Nanobody against a ClpS core domain: what each change does at the interface

The target is a bacterial ClpS core domain-containing protein. ClpS proteins are adaptors that hand certain substrates to the Clp protease. The binder is a nanobody (VHH) of 119 residues, and both chains are numbered sequentially from their first residue. All structures and binding outcomes here come from computation; none of them has been measured.

Target sequence: MLAQAAAPPPGQLAPEEVVDVGTGGGEGSKVFLFNCECHSFEEVISQLLKAVPGMIRPLAEKLAWRVHTQGLAEVFRGSASECDRVAKVLGETGLIVQVL

Starting nanobody sequence: EVQLVESGGGLVQPGGSLRLSCAASGFTFSSYWMSWVRQAPGKGLEWVSYISSGSYFINYADSVKGRFTISRDNSKNTLYLQMNSLRAEDTASYYCARLGRIGAGADVWGQGTLVTVSS

The two are predicted to dock like this:
Amino acid sequence: MLAQAAAPPPGQLAPEEVVDVGTGGGEGSKVFLFNCECHSFEEVISQLLKAVPGMIRPLAEKLAWRVHTQGLAEVFRGSASECDRVAKVLGETGLIVQVL
Amino acid sequence: EVQLVESGGGLVQPGGSLRLSCAASGFTFSSYWMSWVRQAPGKGLEWVSYISSGSYFINYADSVKGRFTISRDNSKNTLYLQMNSLRAEDTASYYCARLGRIGAGADVWGQGTLVTVSS
């Protein structure tokens, strides 16, 4: 019955590449995306591309991996109003987000 | 029916090369992150490499960096693992695996292909 081997443990899948997006932005707010195990990689990537100004797919994939391995990622920095708009769009599909 | 079928395993001498293939069917291959996982005899599963749906993000276990290369051809629904400079410790069953939901482990597995590295 080796064909049904258990899934690899989460959080131990890979050495991660640390990618910090938005470092050095204004002193305003930050948007964090959190793991919920309720969305696919493509769902997360699509919403990042939609919500975050200037987001490109290579970066969205790195951020999705960071959420997968570390449980959270900073995905945007800006004014409070910009972060609220980004968080609203991210949250439309049920992603768990927080503005800090 | 969702299926992953690996091929290309075999016996190879240390320092040799092999290329593994994984044929995917029954799902939209281009939408899923994929991985290779191996299991040495009598050992647990060890993650080897993964590749994002668009191939923009690729990562490797430290034990294989510089020697193994993961790739995919979305038009052929096929995942590949090029293994160079093989060592005895690379002996294992190699599994193709589909990554499902973010934060979770793989949700579809192939049956594996055996790679034996021996003199």

The site on the target combines the N-terminal stretch (roughly M1 to P8), a loop from N35 to S40, and helical surface carrying F41, E42, V44, R57, P58, E61, K62, A64, W65, V67 and H68. It is a mixed surface: greasy patches around F41 and W65, acidic E42 and E61, basic R57 and K62.

In the starting model, the binder's CDR1 residue W33 lies against the target's F41, I45, E61 and W65. CDR2 (S52, S53, G54, Y56, F57) gathers around the target's E61 and R57. CDR3 covers the other side, with R101 at the target's 37-39 loop, I102 in the pocket lined by F41, V44, A64, V67 and H68, and G103 making a backbone H-bond to H68.

Each round below starts from the current lead, which is the starting nanobody for round 1.

1. The change is R101->H, in CDR3. Predicted binding is weaker, so the starting design stays the current lead. In that lead, R101 rests on the target's E37, C38 and H39, and its side chain H-bonds to the backbone of C38. With H101 the model gives no trustworthy placement, so its new contacts can't be read. A likely reason is that histidine is shorter and less reliably charged than arginine, a poorer match for a loop containing E37.

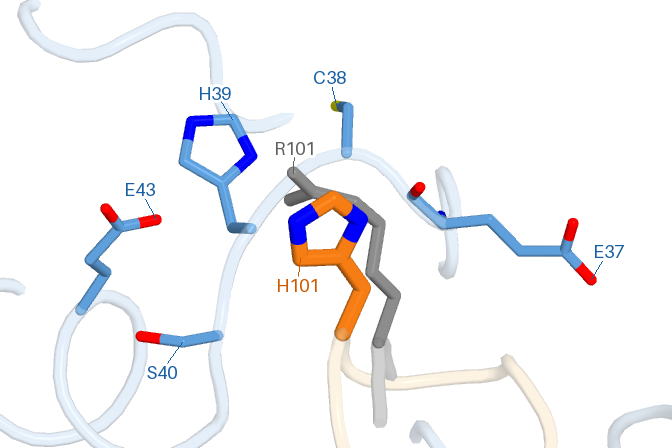
Close-up of R101->H, with the old side chain gray, the new one orange and the target's residues, including E37, C38 and H39, blue. Only one of the repeated predictions is pictured each time, with dashes for its possible hydrogen bonds; only those that persist from model to model count as bonds in the text.

2. The change is G105->W, late in CDR3. It is disfavored by the calculation, and the lead is unchanged. G105 sits at the edge of the interface, only just reaching the target's A7 and P8. The modelled position of W105 is too uncertain to interpret. Tryptophan is the largest side chain and glycine has none, so crowding against the target's N-terminal stretch is a plausible cause.

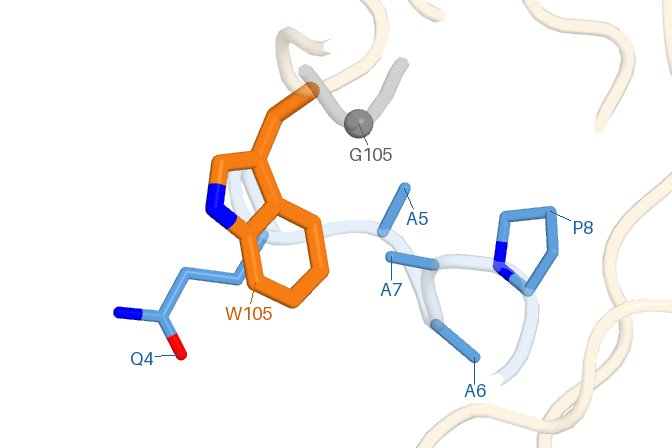
Close-up of G105->W beside the target's Q4, A5, A6, A7 and P8.

3. The change is G103->M, in CDR3. It is predicted to be deleterious and is not carried forward. G103 contributes through its backbone, which H-bonds to the target's H68. No dependable pose comes back for M103, so whether that bond survives is unknown. The inference is that a long side chain has little room where the backbone itself meets the target.

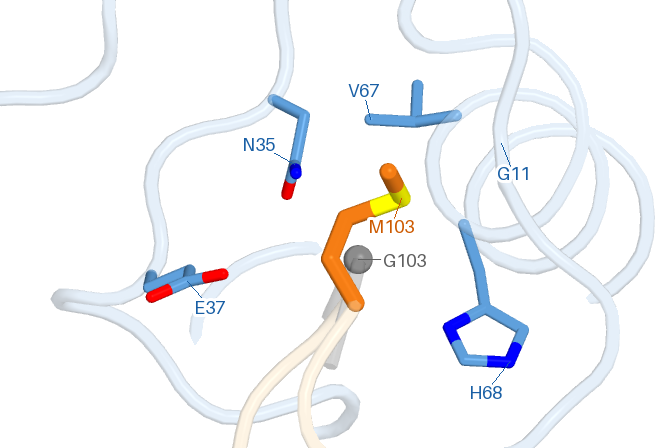
Close-up of G103->M, with the target's G11, N35, E37, V67 and H68.

4. Two changes come together, W33->D/G100->W, in CDR1 and CDR3. The pair is inferior by the score, and the starting design remains the lead. W33 covers the target's F41, I45, E61 and W65, while G100 only grazes S40 and F41. Neither new residue is placed with confidence. D33 would put a negative charge near E61 and next to greasy residues, which may hurt, but the pair can't be separated, so G100->W may share the blame.

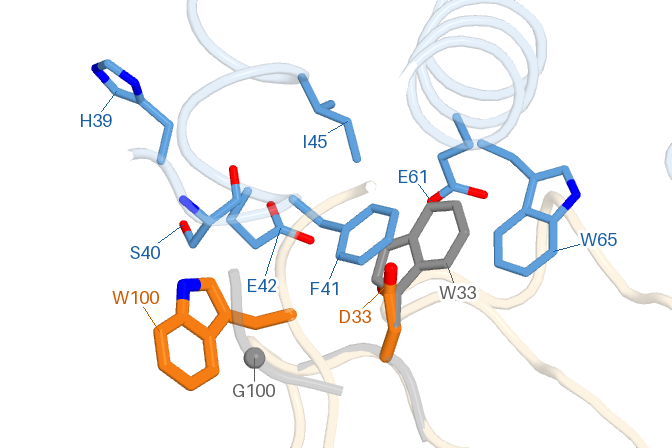
Close-up of W33->D/G100->W, laid onto the earlier design's pose, with target residues including F41, I45, E61 and W65.

5. The change is G103->Y, at the same CDR3 glycine as in round 3. Predicted binding is weaker, and the lead stays as it was. The position again starts with a backbone H-bond to the target's H68, and again the replacement has no reliable pose. Tyrosine is bulky and aromatic where methionine is flexible and aliphatic, so size is the likelier common problem.

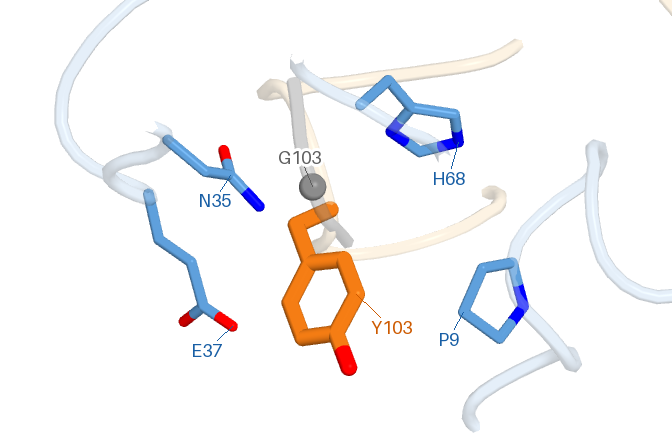
Close-up of G103->Y, with the target's P9, N35, E37 and H68.

6. The change is W33->P, in CDR1. It is strongly favored by the calculation, and P33 is carried forward in the new current lead. On paper the contacts shrink: W33 touches the target's F41, I45, E61 and W65, while P33 keeps only F41. The binder also shifts on the target, and F57 now leans on E61 with its side chain, having given up its backbone H-bond there. The contacts alone don't explain so large a gain. One possibility is that the smaller, still nonpolar proline lets the binder settle better.

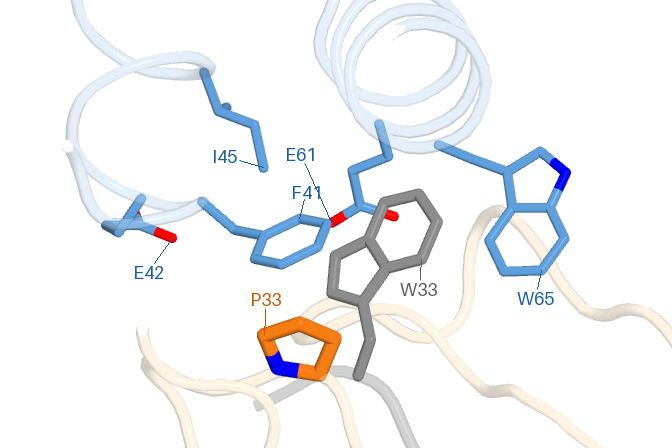
Close-up of W33->P, with the target's F41, E42, I45, E61 and W65.

7. The change is G54->D, in CDR2. Predicted binding is much weaker, so the P33 design remains the lead. In that lead, G54 makes a backbone H-bond to the target's E61. D54 instead forms a salt bridge with R57, but its negative charge also lies close to that of E61. S53 loses its H-bond to R57, and Y56 loses both its packing and its backbone H-bond at E61. A few contacts appear elsewhere, such as W109 on A6. Repulsion from E61 probably outweighs the new salt bridge.

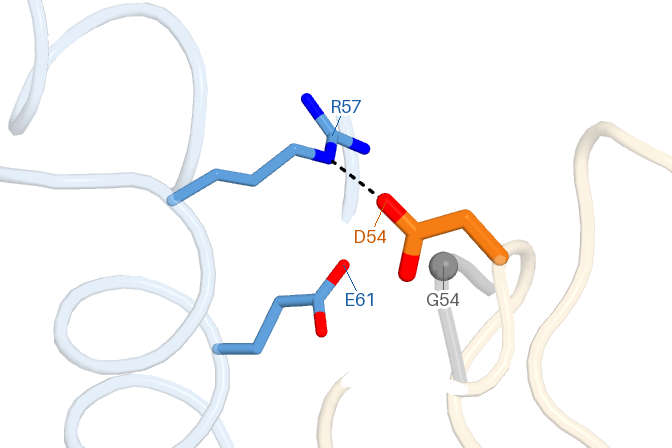
Close-up of G54->D between the target's R57 and E61.

8. Two changes are made, S52->E/L99->F, in CDR2 and CDR3. Together they are predicted to be strongly deleterious, and neither is kept. S52 H-bonds to the target's E61 and lies against it; L99 packs against A6 and F41. The model is unsure where either new side chain goes. Glutamate facing E61 pairs like charges, a reasonable suspect, though the effect of F99 can't be isolated here.

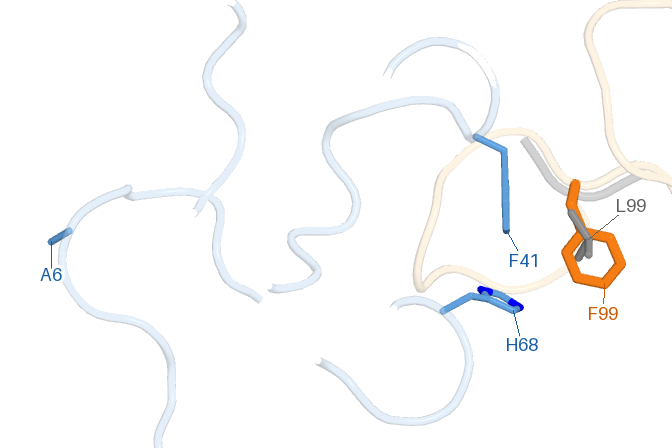
Close-up of L99->F, with the target's A6, F41 and H68.

9. The change is F57->Q, in CDR2. It is superior by the score, and Q57 joins P33 in the new current lead. F57 and Q57 touch the same target residues, E61, K62 and W65. What differs is the chemistry: an uncharged polar side chain probably suits a spot between an acid and a base better than a greasy ring does. Nearby, S53 gains an H-bond to E61 and N59 gains one to W65.

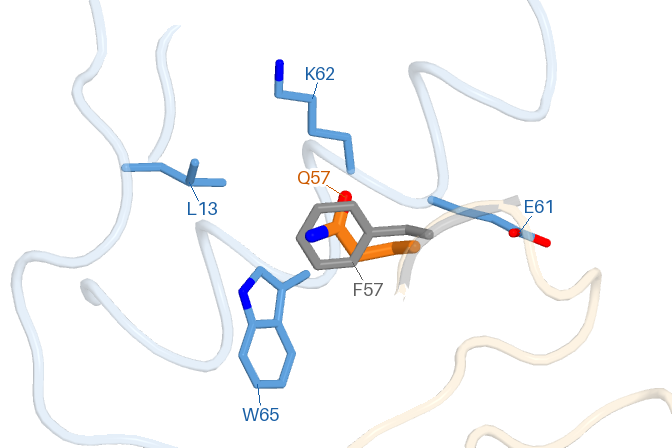
Close-up of F57->Q, with the target's L13, E61, K62 and W65.

10. The change is Q57->R, at the position just altered. It is strongly disfavored by the calculation, so Q57 stays. R57 of the binder still packs on the target's K62 and W65 but loses contact with E61, and no salt bridge to that acid appears. Placing a positive charge against K62 is a likely cost, although the contacts hardly account for the full size of the drop.

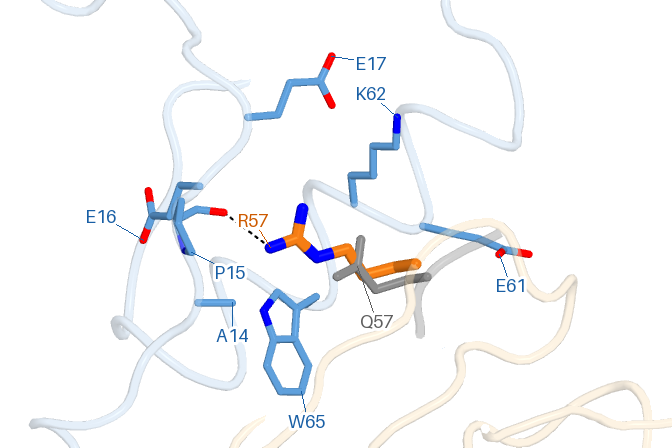
Close-up of Q57->R, with target residues including E61, K62 and W65.

11. The change is Y56->F, in CDR2. It is predicted to be neutral, and the lead keeps Y56. The tyrosine packs on the target's P58 and E61 and makes a backbone H-bond to E61. F56 keeps all of that and also touches R57, while S31 picks up a contact with E42. The two side chains differ only by a hydroxyl, which seems to matter little here; the ring and the backbone bond are both retained.

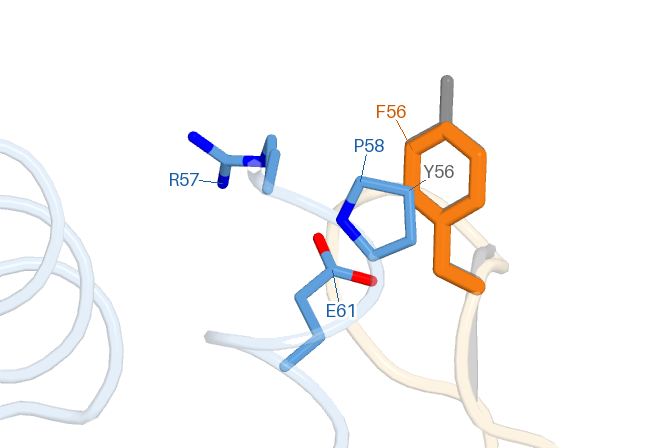
Close-up of Y56->F, with the target's R57, P58 and E61.

12. Two changes are made, S52->E/L99->Y, pairing the earlier CDR2 substitution with a different CDR3 one. Predicted binding is far weaker, and the lead is unchanged. This time the contacts are readable. E52 still lies against the target's E61, but as like charge beside like charge, and the H-bond from S52 is gone. Y99 packs on F41 and H68, where L99 covered A6 and F41. The binder shifts, and the H-bonds from S53 to E61 and from N59 to W65 disappear. Charge repulsion at E61 is the simplest reading, but Y99 may contribute.

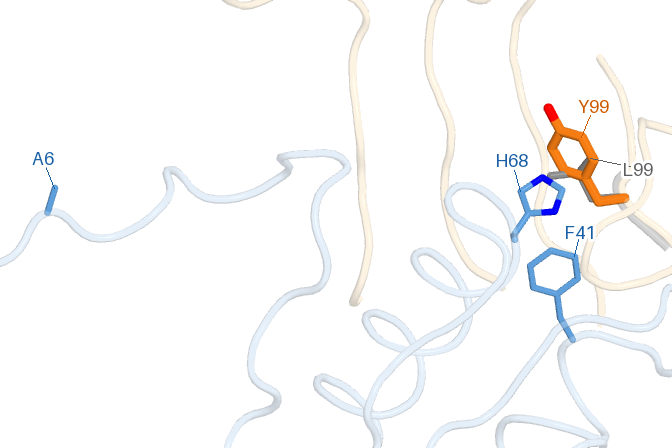
Close-up of L99->Y, with the target's A6, F41 and H68.

13. Two changes are made, G54->Q/G105->P, in CDR2 and CDR3. The pair is favored by the calculation, and both are carried forward with P33 and Q57. Q54 packs on the target's R57 while keeping the backbone H-bond to E61. P105 makes only slight contact, with A3 and Q4. Elsewhere V37 now packs on A6 and A104 on E37. An uncharged glutamine can reach R57 without repelling E61, which may help, but the model doesn't show how much each change contributes.

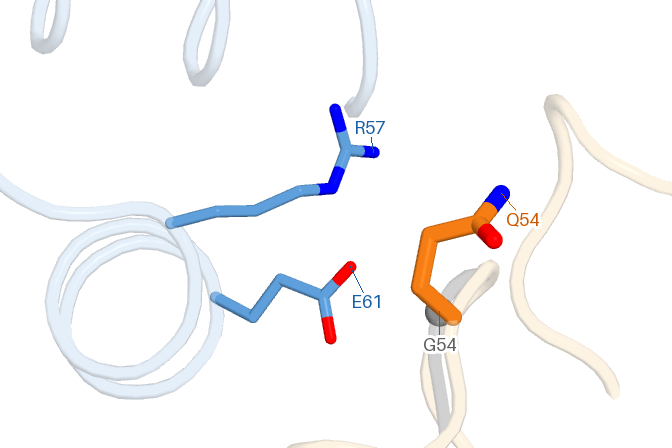
Close-up of G54->Q, with the target's R57 and E61.

14. Two changes are made, S53->R/L99->I, in CDR2 and CDR3. The pair is far inferior by the score, and the lead keeps S53 and L99. S53 H-bonds to both R57 and E61 of the target, and L99 packs on F41. Neither replacement has a pose worth interpreting. A bulky positive side chain next to the target's R57 is a plausible problem; the part played by I99 stays unknown.

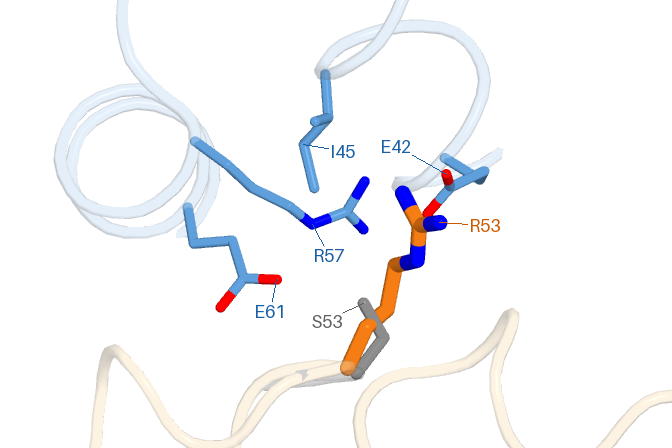
Close-up of S53->R, laid onto the earlier design's pose, with the target's E42, I45, R57 and E61.

15. Two changes are made, Y56->V/G103->P, in CDR2 and CDR3. Predicted binding is much weaker, and neither is carried forward. Y56 packs on the target's R57, P58 and E61 and has its backbone H-bond to E61, while the backbone of G103 bonds to H68. The new residues can't be located with confidence. Valine is smaller than tyrosine and has no ring to cover that surface, which may be part of the loss, but P103 could equally be responsible.

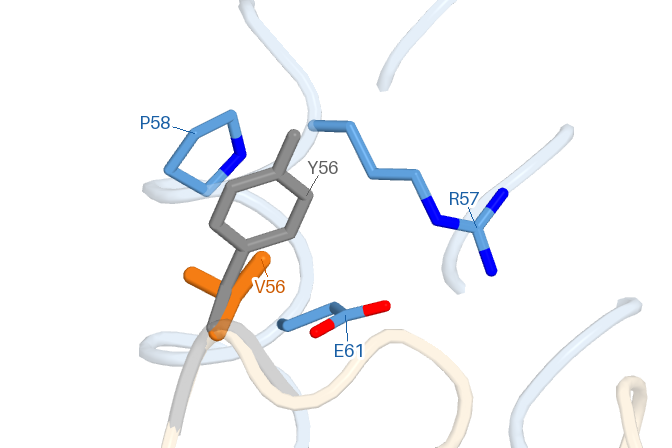
Close-up of Y56->V, laid onto the earlier design's pose, with the target's R57, P58 and E61.

16. The change is N59->M, in CDR2. It is predicted to be deleterious, and N59 stays in the lead. N59 both packs on the target's W65 and H-bonds to it. M59 keeps the packing and loses the H-bond. The nonpolar methionine side chain is no real replacement for asparagine's polar group, which probably explains the result.

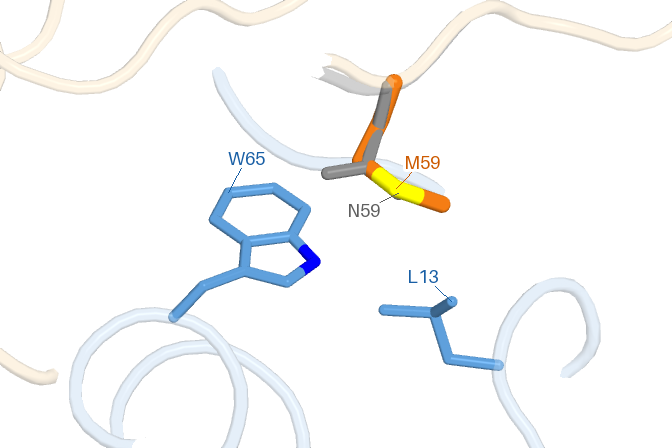
Close-up of N59->M, with the target's L13 and W65.

17. The change is G103->A, the smallest side chain that can be added at this CDR3 glycine. It is disfavored by the calculation, and G103 is retained. The backbone H-bond to the target's H68 survives, A103 gains packing on N35, and Q54 gains packing on E61. W47, however, loses its contact with W65. These contacts don't clearly explain the loss, but it fits the idea that this spot has little tolerance for any side chain.

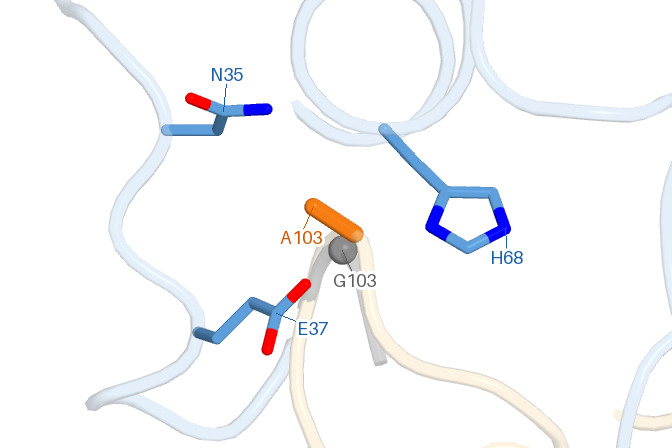
Close-up of G103->A, with the target's N35, E37 and H68.

18. Two changes are made, P33->M/P105->M, in CDR1 and CDR3. Predicted binding is far weaker, and both prolines stay. P33 packs on the target's F41, and P105 only brushes A3 and Q4. The model has no confident position for either methionine. Both swap a compact, rigid residue for a longer, flexible one, which may be the cause, but the two effects can't be told apart.

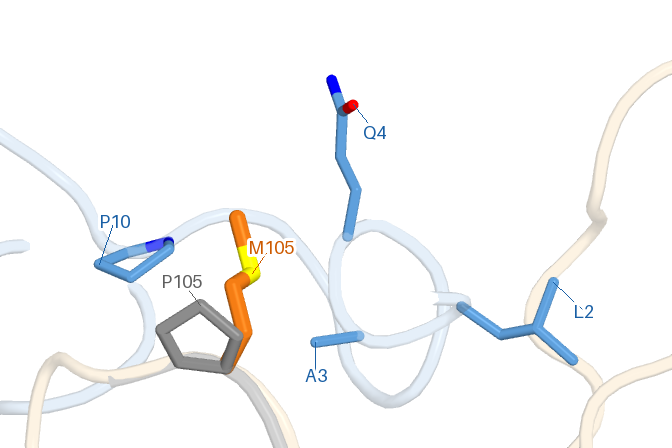
Close-up of P105->M, with the target's L2, A3, Q4 and P10.

The best design overall is therefore the lead from round 13, carrying W33->P, F57->Q, G54->Q and G105->P. Its predicted binding is far stronger than that of the starting nanobody, and its modelled interface is confident.

Final nanobody sequence: EVQLVESGGGLVQPGGSLRLSCAASGFTFSSYPMSWVRQAPGKGLEWVSYISSQSYQINYADSVKGRFTISRDNSKNTLYLQMNSLRAEDTASYYCARLGRIGAPADVWGQGTLVTVSS

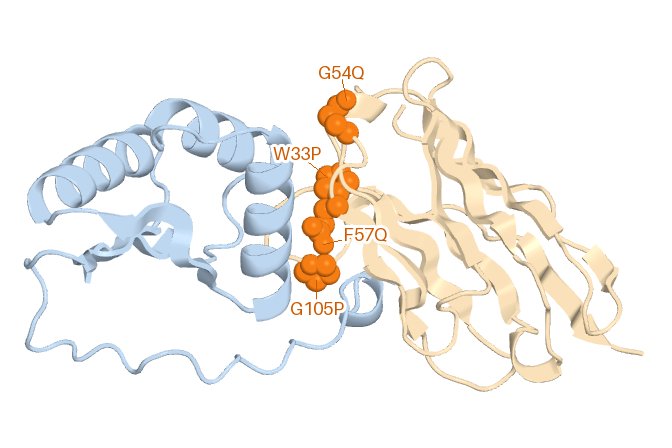
The whole final complex, with the target pale blue, the binder pale orange and the side chains that differ from the start shown as orange spheres.

What this target wants from a binder, as far as the predictions go:

The target's E61 is the hub for CDR2. The predictions favor small or uncharged polar residues around it: S52, S53, Q54 and Q57. Avoid acids here. D54 fares badly on its own, and E52 does so twice, though each time alongside a change at L99. Positive charge is no easy fix either, since R57 and K62 of the target are close: arginine at binder position 57 is much worse, and R53 fails in a pair.

At position 56, an aromatic ring is the safe choice, and tyrosine and phenylalanine are equivalent by prediction. Valine looks poor, but was only tried together with P103. At position 59, keep asparagine, which both packs on and H-bonds to the target's W65.

At position 33, compact, nonpolar proline against the target's F41 is favored over tryptophan. Aspartate and methionine both did poorly there, each in a pair.

In CDR3, keep R101 for the loop at E37 to H39, and I102, never varied here, for the greasy pocket around F41 and V44. Leave G103 as glycine: alanine, methionine and tyrosine are each predicted to weaken binding, and proline fails in a pair. L99 is best left alone, though its replacements were never tested singly. At position 105, tryptophan is disfavored, while proline is acceptable at least alongside Q54.